Designing a minibinder against bacterial phosphoglycerate mutase

Target sequence, from a bacterial phosphoglycerate mutase: MTFVVHAATTATATAAFAVDAPLDQRWIAALTDAAPRVPRHDHSRHGPDPASSETHSGLGLSGRSDDDLCPWDPGQWTGRTLDDIAEADPQGLHAWLTDPDSTPHAGESLTALIERVRRVLASMPPGHTIAVAGAAIARAAVVTTMGAPPSAFWRIDAAPLTVTDLRGGTDRWTVRCTGRPLDES

Starting binder sequence: MDDKDDLIREAQRQLLTLLLNFDEGAEIEMSLGDTGVRIYIRLNEQGNLKISVKDEDEDEDDD

The two are predicted to dock like this:
């Protein structure tokens, strides 16, 4: 199982809670350069969001959309920046960062995200799957695989076009690497 | 094989938990006895964790 973090979007630099932002056009050349480096695989999937779909296609992959790889649901914070939320609801932002069960945005809690990704990993078909998704999905995969505390989620390196590689299957995944640039072996 | 993977997972969990106490620049390399496995965990300059595993049995190449 290999997670590829989708390329940067037009919203990435602003720390906005955007789930439908398009890819930053500067990343098209990076996808072309990275496509030959895509690991050997039996299956590919992508999140339903435009960034995941466009990255998946730009890497020359032809697999299917998977709704369970959808972005971490920011609920009522959708379309707002981190600074907007810090000003409008500082207690909600604090809870979001420190209480993994909180839903100050009426969206998906950190605990719910981690459990969703655990189920994704438990349902993987035989063989090697490449999944293109957001950074939150890759981070949650590391946390659930290791049995790490949820606070580790915020510390996992998952930059655009980096690889998180898991080996095993069902209930026996191990983390083999995190944050490896796709254009490096 | 199952015992080796369980050892890797447990070691990763404990080492990661230790490194969460640092803001940046910390790193750990651990050899897991005679298993041929090395675990690397480090904090980059942004305070984000990078994890990798080298396993001599998987990395051996007849080329």
């Amino acid at each position: 199982m290999t997670f590829v973090v989708h390329a940067a979007t037009t919203a990435t630099a602003t720390a906005a809670f955007a789930v439908d932002a398009p890819l930053d056009q500067r990343w098209i050349a990076a996808l072309t350069d990275a496509a030959p480096r895509v690991p050997r695989h039996d299956h590919s999937r992508h999140g339903p969001d435009p960034a995941s779909s466009e990255t998946h296609s730009g890497l020359g992959l032809s697999g299917r959309s998977d709704d369970d790889l959808c972005p971490w649901d920011p609920g009522q914070w959708t379309g707002r920046t981190l600074d907007d939320i810090a000003e409008a609801d500082p207690q909600g932002l604090h809870a979001w960062l420190t209480d993994p069960d909180s839903t100050p945005h009426a969206g998906e809690s950190l605990t719910a995200l981690i459990e969703r990704v655990r189920r994704v990993l438990a349902s993987m078909p035989p063989g090697h799957t490449i999944a293109v998704a957001g950074a939150a999905i890759a981070r949650a995969a590391v946390v659930t695989t290791m049995g790490a505390p949820p606070s580790a989620f915020w510390r996992i390196d998952a930059a655009p076009l980096t690889v998180t590689d898991l080996r095993g299957g069902t209930d026996r995944w191990t983390v083999r690497c995190t944050g490896r640039p796709l254009d490096e072996s | 094989m199952d015992d080796k993977d369980d050892l890797i997972r447990e070691a990763q969990r404990q080492l990661l938990t230790l490194l969460l106490n640092f803001d940046e620049g910390a790193e750990i390399e651990m050899s897991l006895g005679d298993t041929g496995v090395r675990i690397y965990i480090r904090l980059n300059e942004q305070g984000n964790l990078k994890i990798s595993v080298k396993d001599e049995d998987e990395d051996e190449d007849d080329d």

All structures and binding effects here are model predictions, and experiments might show something different.

Design 1. Q: What does L49I, in the binder's third strand, do? A: It is predicted to bind better than the starting design. Like leucine, Ile49 rests against the target's Arg155 and forms backbone hydrogen bonds with Arg155 and Asp157. The unchanged contacts do not explain the gain, though isoleucine's branched side chain generally suits a strand. This becomes the parent sequence, on which further mutations are made.

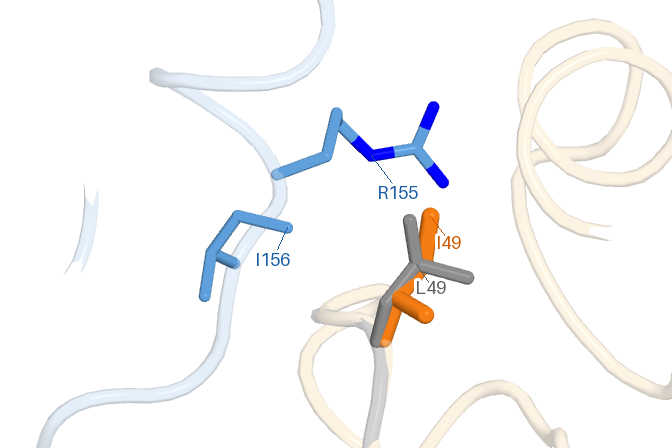
L49I near the target's Arg155 and Ile156, with the old side chain in gray, the new one in orange and target residues in blue. Here and below, any dashes link polar atoms that lie close in one sampled model; a bond that most other predictions lack is treated as absent in the text.

Design 2. Q: How does D55E, further along that strand, fare? A: Predicted binding stays about the same. Asp55 has no lasting contact, whereas the longer Glu55 reaches the target's Arg176 and forms a salt bridge. The binder's Arg9 also gains a contact with the target's Thr174. An exposed charge pair may add little, because water already stabilizes both partners. The parent sequence stays.

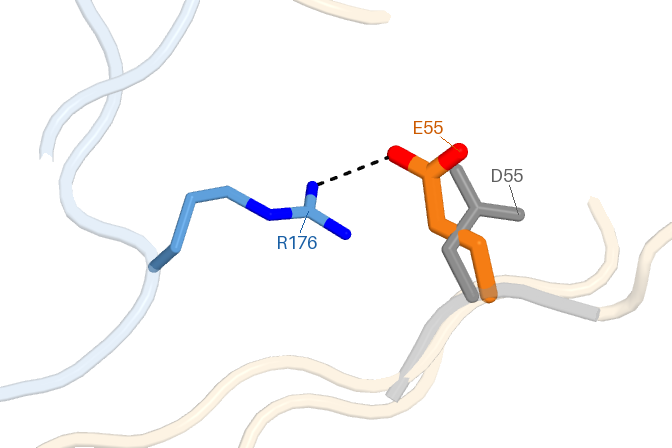
D55E with the target's Arg176.

Design 3. Q: What happens with F22M in a binder loop and K50R in the third strand? A: The pair is predicted to bind worse and is dropped. In the parent sequence, Phe22 hydrogen-bonds through its backbone to the target's Arg155, while Lys50 touches the target's Asp157 and bonds to the Gly179 backbone. The variant cannot be placed reliably, and this design cannot separate the two mutations.

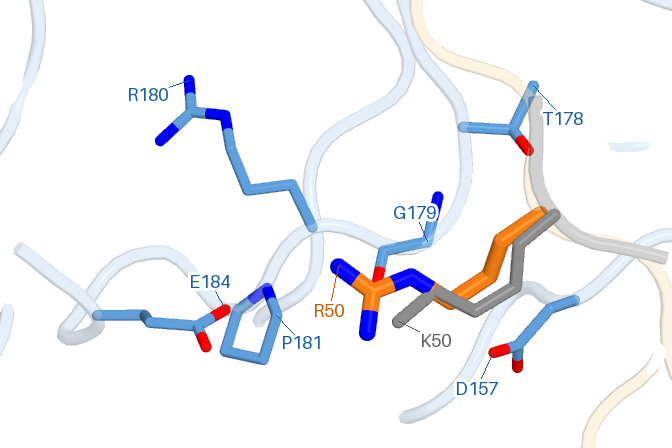
K50R with the target's Asp157, Gly179, Arg180 and Glu184.

Design 4. Q: What about two tryptophans, L20W in the binder's first helix and D62W in its tail? A: Far worse binding is predicted, and neither is kept. Leu20 fits against the target's Ala152 and Arg155, while Asp62 makes no steady contact. Crowding by the large ring at position 20 is a plausible cause, but the variant's position on the target is uncertain and the tail mutation may contribute.

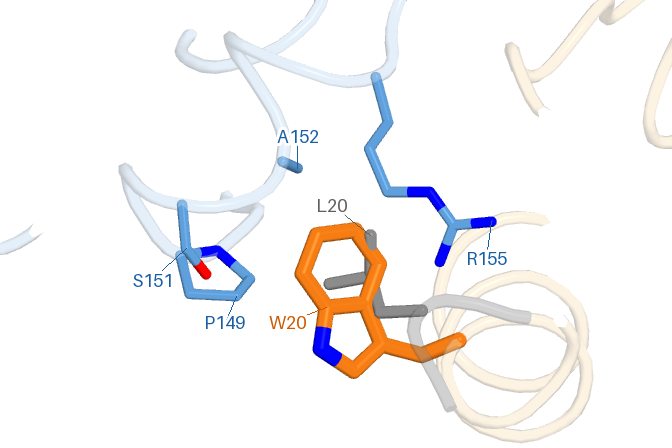
L20W with the target's Pro149, Ser151, Ala152 and Arg155.

Design 5. Q: How does the binder respond to N44D in its second strand, with D63Q at its end? A: It is predicted to bind worse, so the parent sequence stands. Asn44 hydrogen-bonds to the target's Asp157, and Asp63 has no regular partner. No dependable complex emerges, but aspartate at position 44 would replace a hydrogen-bond donor with a negative charge facing another, which may explain the loss.

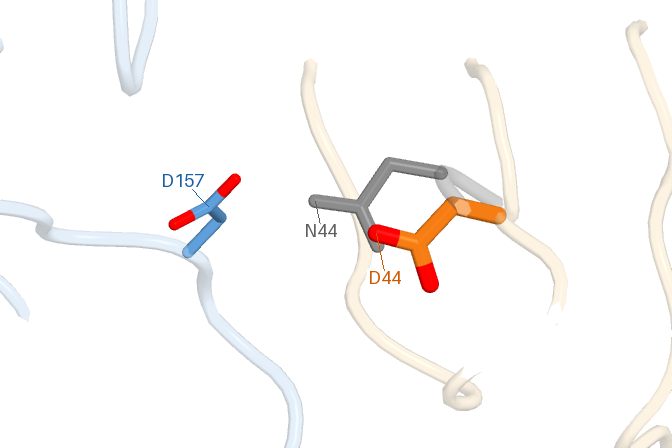
N44D with the target's Asp157.

Design 6. Q: What follows from N48K in the third strand, together with D63E? A: The model predicts essentially unchanged binding, and the pair is not adopted. Lys48 keeps asparagine's contacts with the target's Arg155 and Asp157 and adds a hydrogen bond to the Trp154 backbone, but it also nears the positive Arg139. Attraction and repulsion may cancel. Position 63 stays free, while the binder's Asp2 gains a salt bridge with the target's Arg172.

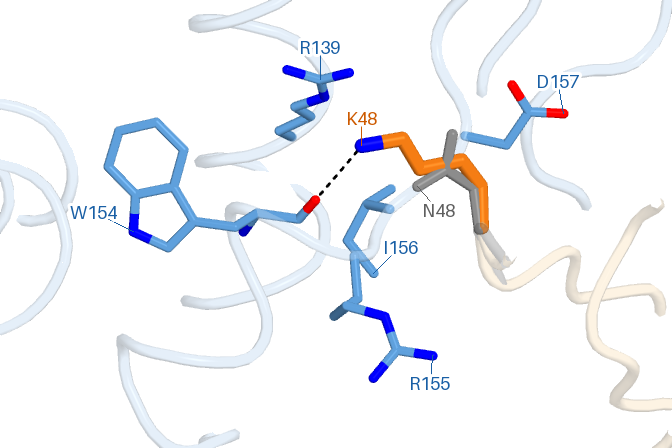
N48K with the target's Arg139, Trp154, Arg155 and Asp157.

Design 7. Q: What does the loop mutation F22L do alone? A: This design is predicted to bind far worse, has no reliable placement and is discarded. Phe22 meets the target's Arg155 only through a backbone hydrogen bond, which leucine could also make, so the contacts do not explain the loss. The ring may instead support the binder's own loop. That would also fit the result with methionine in design 3.

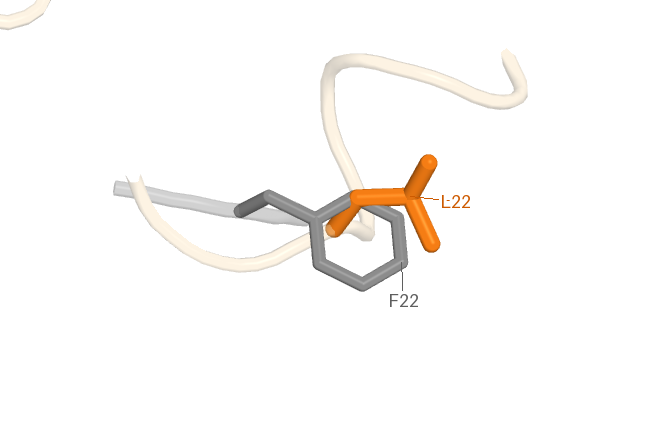
F22L, with no target residue near enough to be drawn.

Design 8. Q: How do I49E and D55W, both in the third strand, turn out? A: Predicted binding is far worse, and both are left behind. Ile49 lies against the target's Arg155 and pairs with the target's backbone, while Asp55 has no stable contact. The new complex is unresolved. Although glutamate might attract arginine, this position may need a nonpolar side chain; the tryptophan's share is unknown.

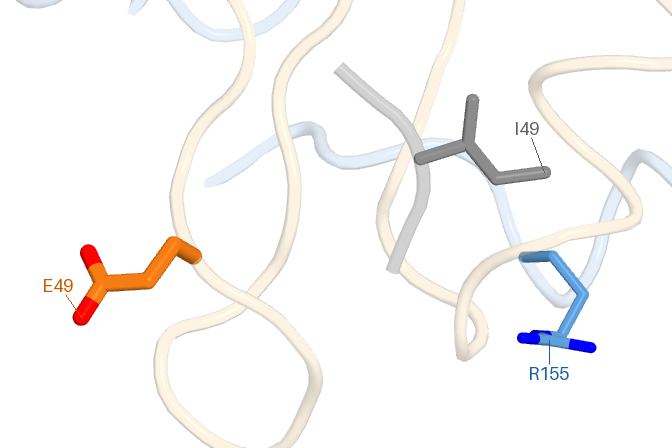
I49E overlaid on the parent sequence's pose, with the target's Arg155.

Design 9. Q: What comes of L20S in the first helix, plus D23E in the following loop? A: Together they are predicted to bind far worse and are not retained. Leu20 covers the target's Ala152 and Arg155, while Asp23 only grazes Arg155. The model cannot position the variant confidently. Small, polar serine probably leaves leucine's space unfilled. Alongside design 4, this suggests a need for a medium-sized hydrophobic residue, though neither design isolates position 20.

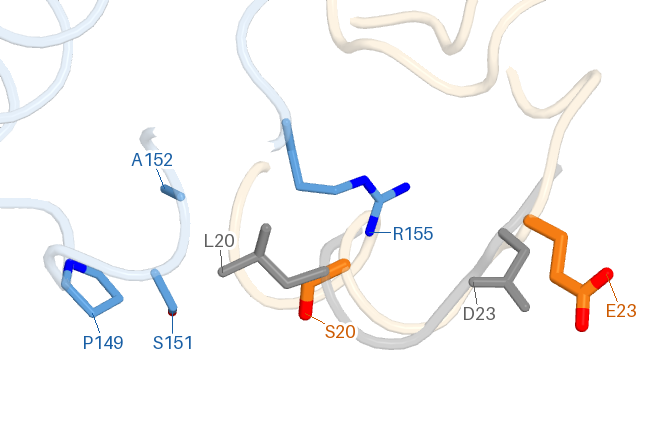
L20S and D23E with the target's Pro149, Ser151, Ala152 and Arg155.

Design 10. Q: What if K50R is combined with Y40F, in the second strand? A: Better binding is predicted, and this becomes the parent sequence. Arg50 keeps lysine's contacts with the target's Asp157 and Gly179, and position 40 has no steady contact before or after. The binder's Ile49 gains a backbone hydrogen bond to the target's Thr178, and its Asp2 pairs with the target's Arg172. Neither mutation can take sole credit, but arginine's acceptance here points toward F22M as the trouble in design 3.

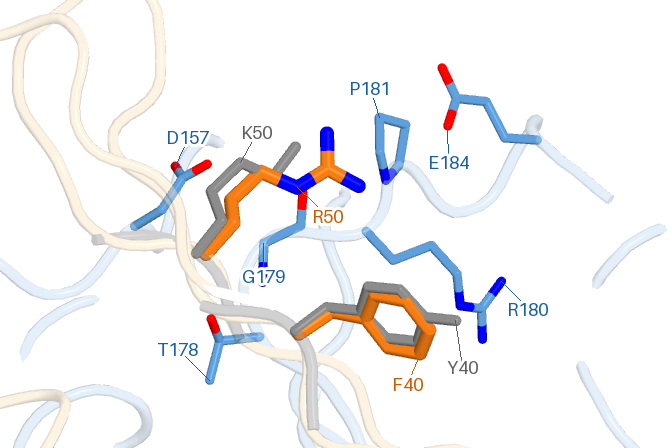
K50R and Y40F with the target's Asp157, Gly179, Arg180 and Glu184.

Design 11. Q: How about two aspartates, R13D in the first helix and I51D in the third strand? A: The variant is predicted to bind far worse and is set aside. Arg13 lies across the target's Met146 and Gly147. Ile51 also contacts Met146 and pairs with the target's Thr178 backbone. No trustworthy arrangement is found, plausibly because short, charged side chains cover a nonpolar methionine poorly. Either mutation could be responsible.

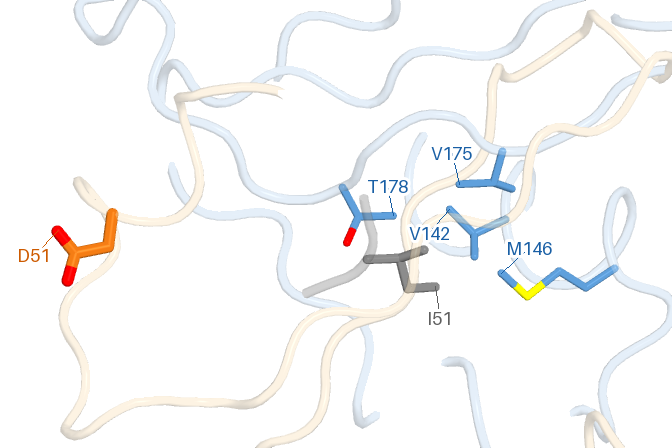
I51D overlaid on the parent sequence's pose, with the target's Val142, Met146, Val175 and Thr178.

Design 12. Q: What is the effect of L16N in the first helix with R50M in the third strand? A: The prediction is far worse binding, so the parent sequence is unchanged. Leu16 contacts the target's Met146 and Ala152, while Arg50 touches Asp157 and bonds to the Gly179 backbone. The variant's contacts are uncertain. Asparagine would bring polarity to a hydrophobic patch, and methionine lacks arginine's charge and hydrogen-bond donors, so both may hurt.

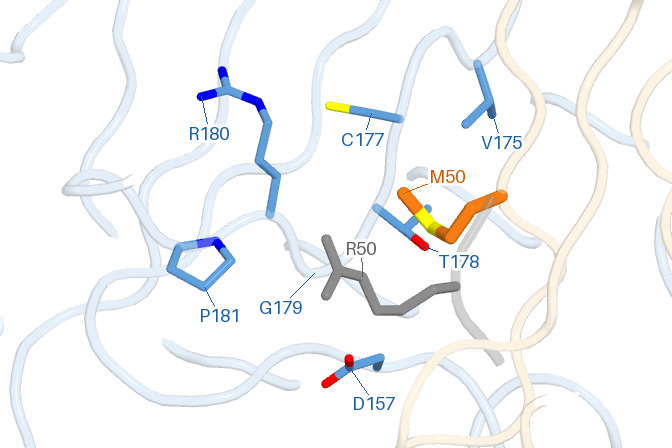
R50M overlaid on the parent sequence's pose, with the target's Asp157, Thr178, Gly179 and Arg180.

Design 13. Q: Where do I49F in the third strand and D61A in the tail lead? A: They are predicted to bind better and form the new parent sequence. Phe49 preserves isoleucine's backbone bonds to the target's Arg155, Asp157 and Thr178, and still leans on Arg155. Position 61 remains free. The binder's Arg9 and Glu58 gain bonds to the target's Thr174 and Arg167, respectively, while its Asp2 and Asp5 lose contacts. An aromatic ring may suit arginine well, but its contribution is not isolated.

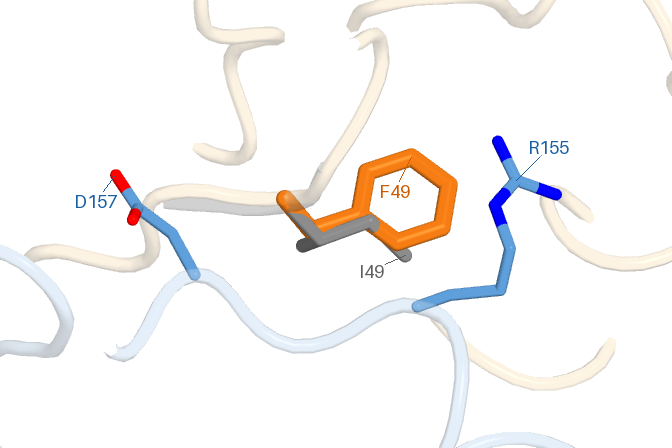
I49F with the target's Arg155 and Asp157.

Design 14. Q: What do L15Y in the first helix and A26S in a loop do? A: This combination is predicted to bind worse and is not carried forward. Neither position has a steady target contact before or after, so the interface offers no explanation. A bulkier or more polar residue might disturb the binder's own packing.

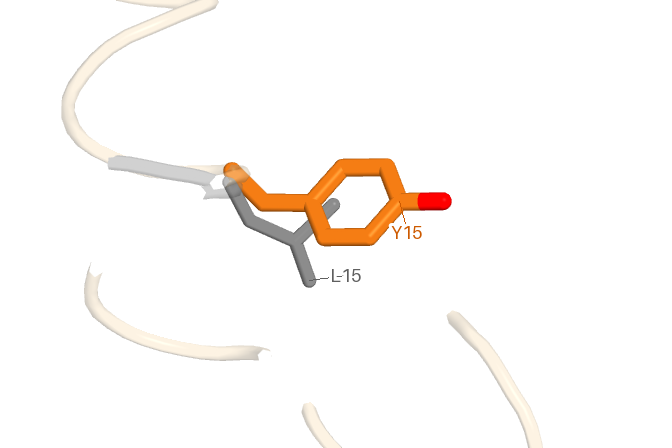
L15Y, with no target residue within drawing range.

Design 15. Q: And M1S at the binder's start, with Q14A in the first helix? A: Predicted binding is better, making this the parent sequence. Neither position engages the target, with old or new residues. Elsewhere, the binder's Asp5, Arg9 and Arg50 gain contacts with the target's Thr174, Met146 and Arg180, respectively, while its Ile8 and Arg9 lose contacts with Thr174. Alanine may steady the helix, but the cause remains uncertain.

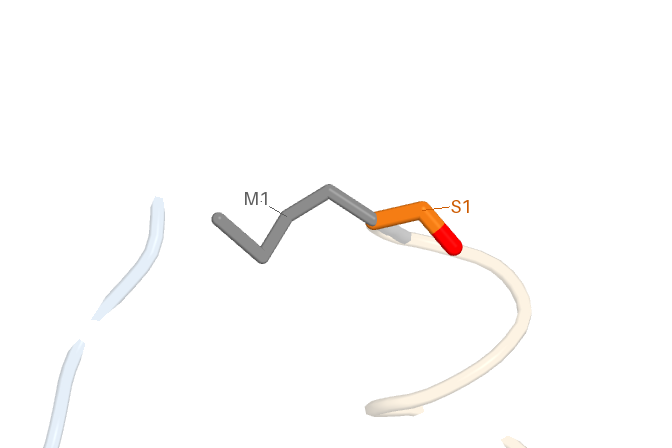
M1S, with no target residue close enough to be shown.

Design 16. Q: What results from two positive charges, L16R in the first helix and F49K in the third strand? A: They are predicted to bind far worse and are rejected. Leu16 now only brushes the target's Met146, Ala148, Ala152 and Ile156, while Phe49 rests on Arg155. The variant has no settled placement. Arginine would put charge by a nonpolar patch, and lysine could repel Arg155. Given design 8, position 49 may dislike either charge.

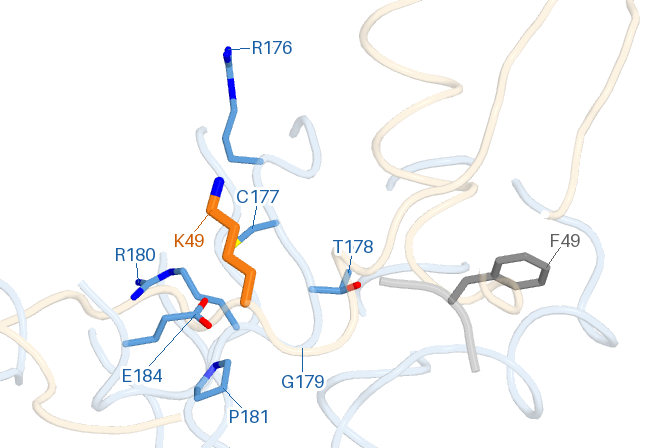
F49K overlaid on the parent sequence's pose, with the target's Arg176 through Pro181 and Glu184.

Design 17. Q: How do D5W in the first helix and F49W in the third strand compare? A: This design is predicted to bind worse and is not kept. Trp5 gives up aspartate's salt bridge with the target's Arg176, instead lying against Arg167, Thr174 and Arg176. Trp49 retains phenylalanine's contacts and adds the target's Ala152. The binder's Ile8 and Arg9 gain contacts with Thr174, but its Leu20 and Phe22 lose their hold on Arg155. The larger ring at position 49 may displace them, though the lost salt bridge could also matter.

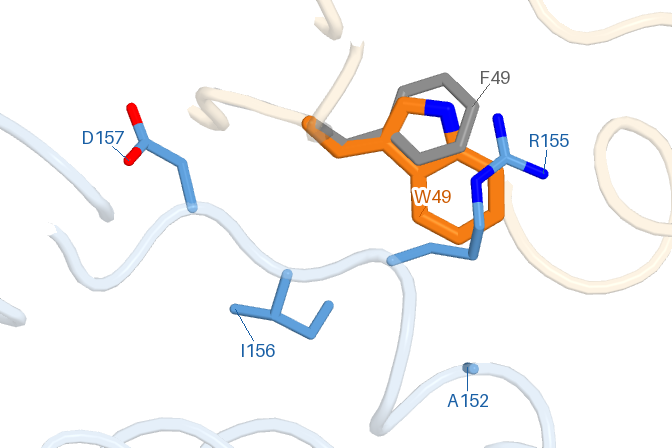
F49W with the target's Ala152, Arg155, Ile156 and Asp157.

The best overall is design 15, which carries M1S, Q14A, Y40F, L49F, K50R and D61A. It has a confidently modelled interface and is predicted to bind far better than the start.

Final binder sequence: SDDKDDLIREAQRALLTLLLNFDEGAEIEMSLGDTGVRIFIRLNEQGNFRISVKDEDEDEADD

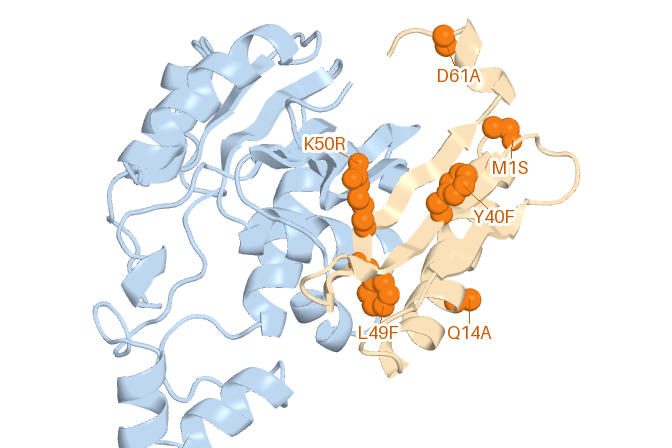
The whole final complex, with the target in pale blue, the binder in pale orange and side chains that differ from the start as orange spheres.

For this target, the predictions favor a binder strand whose backbone pairs with the target's: position 49 with Arg155 and Asp157, position 51 with Thr178, and position 53 with Arg176. Position 49 does best with a hydrophobic side chain, phenylalanine in the best design. Nonpolar Leu16 and Ile51 suit the patch around the target's Met146, which the binder's Arg9, Gln12 and Arg13 also cover. Near the target's Arg155, the predictions favor a medium-sized Leu20 and an aromatic Phe22.

Around this core, the favored polar residues complement the target. The binder's Asn44 hydrogen-bonds to Asp157, its positive Arg50 pairs with Glu184 in the final model, and its acidic Asp5, Asp6 and Glu58 meet the target's Arg167, Arg172 and Arg176.

The predictions argue against charge at binder positions 16, 49 and 51, a negative charge at 44, tryptophan at 20 or 49, and serine at 20, although these lessons all come from paired mutations. The clearest warning, from a single mutation, is against replacing the binder's Phe22 with leucine.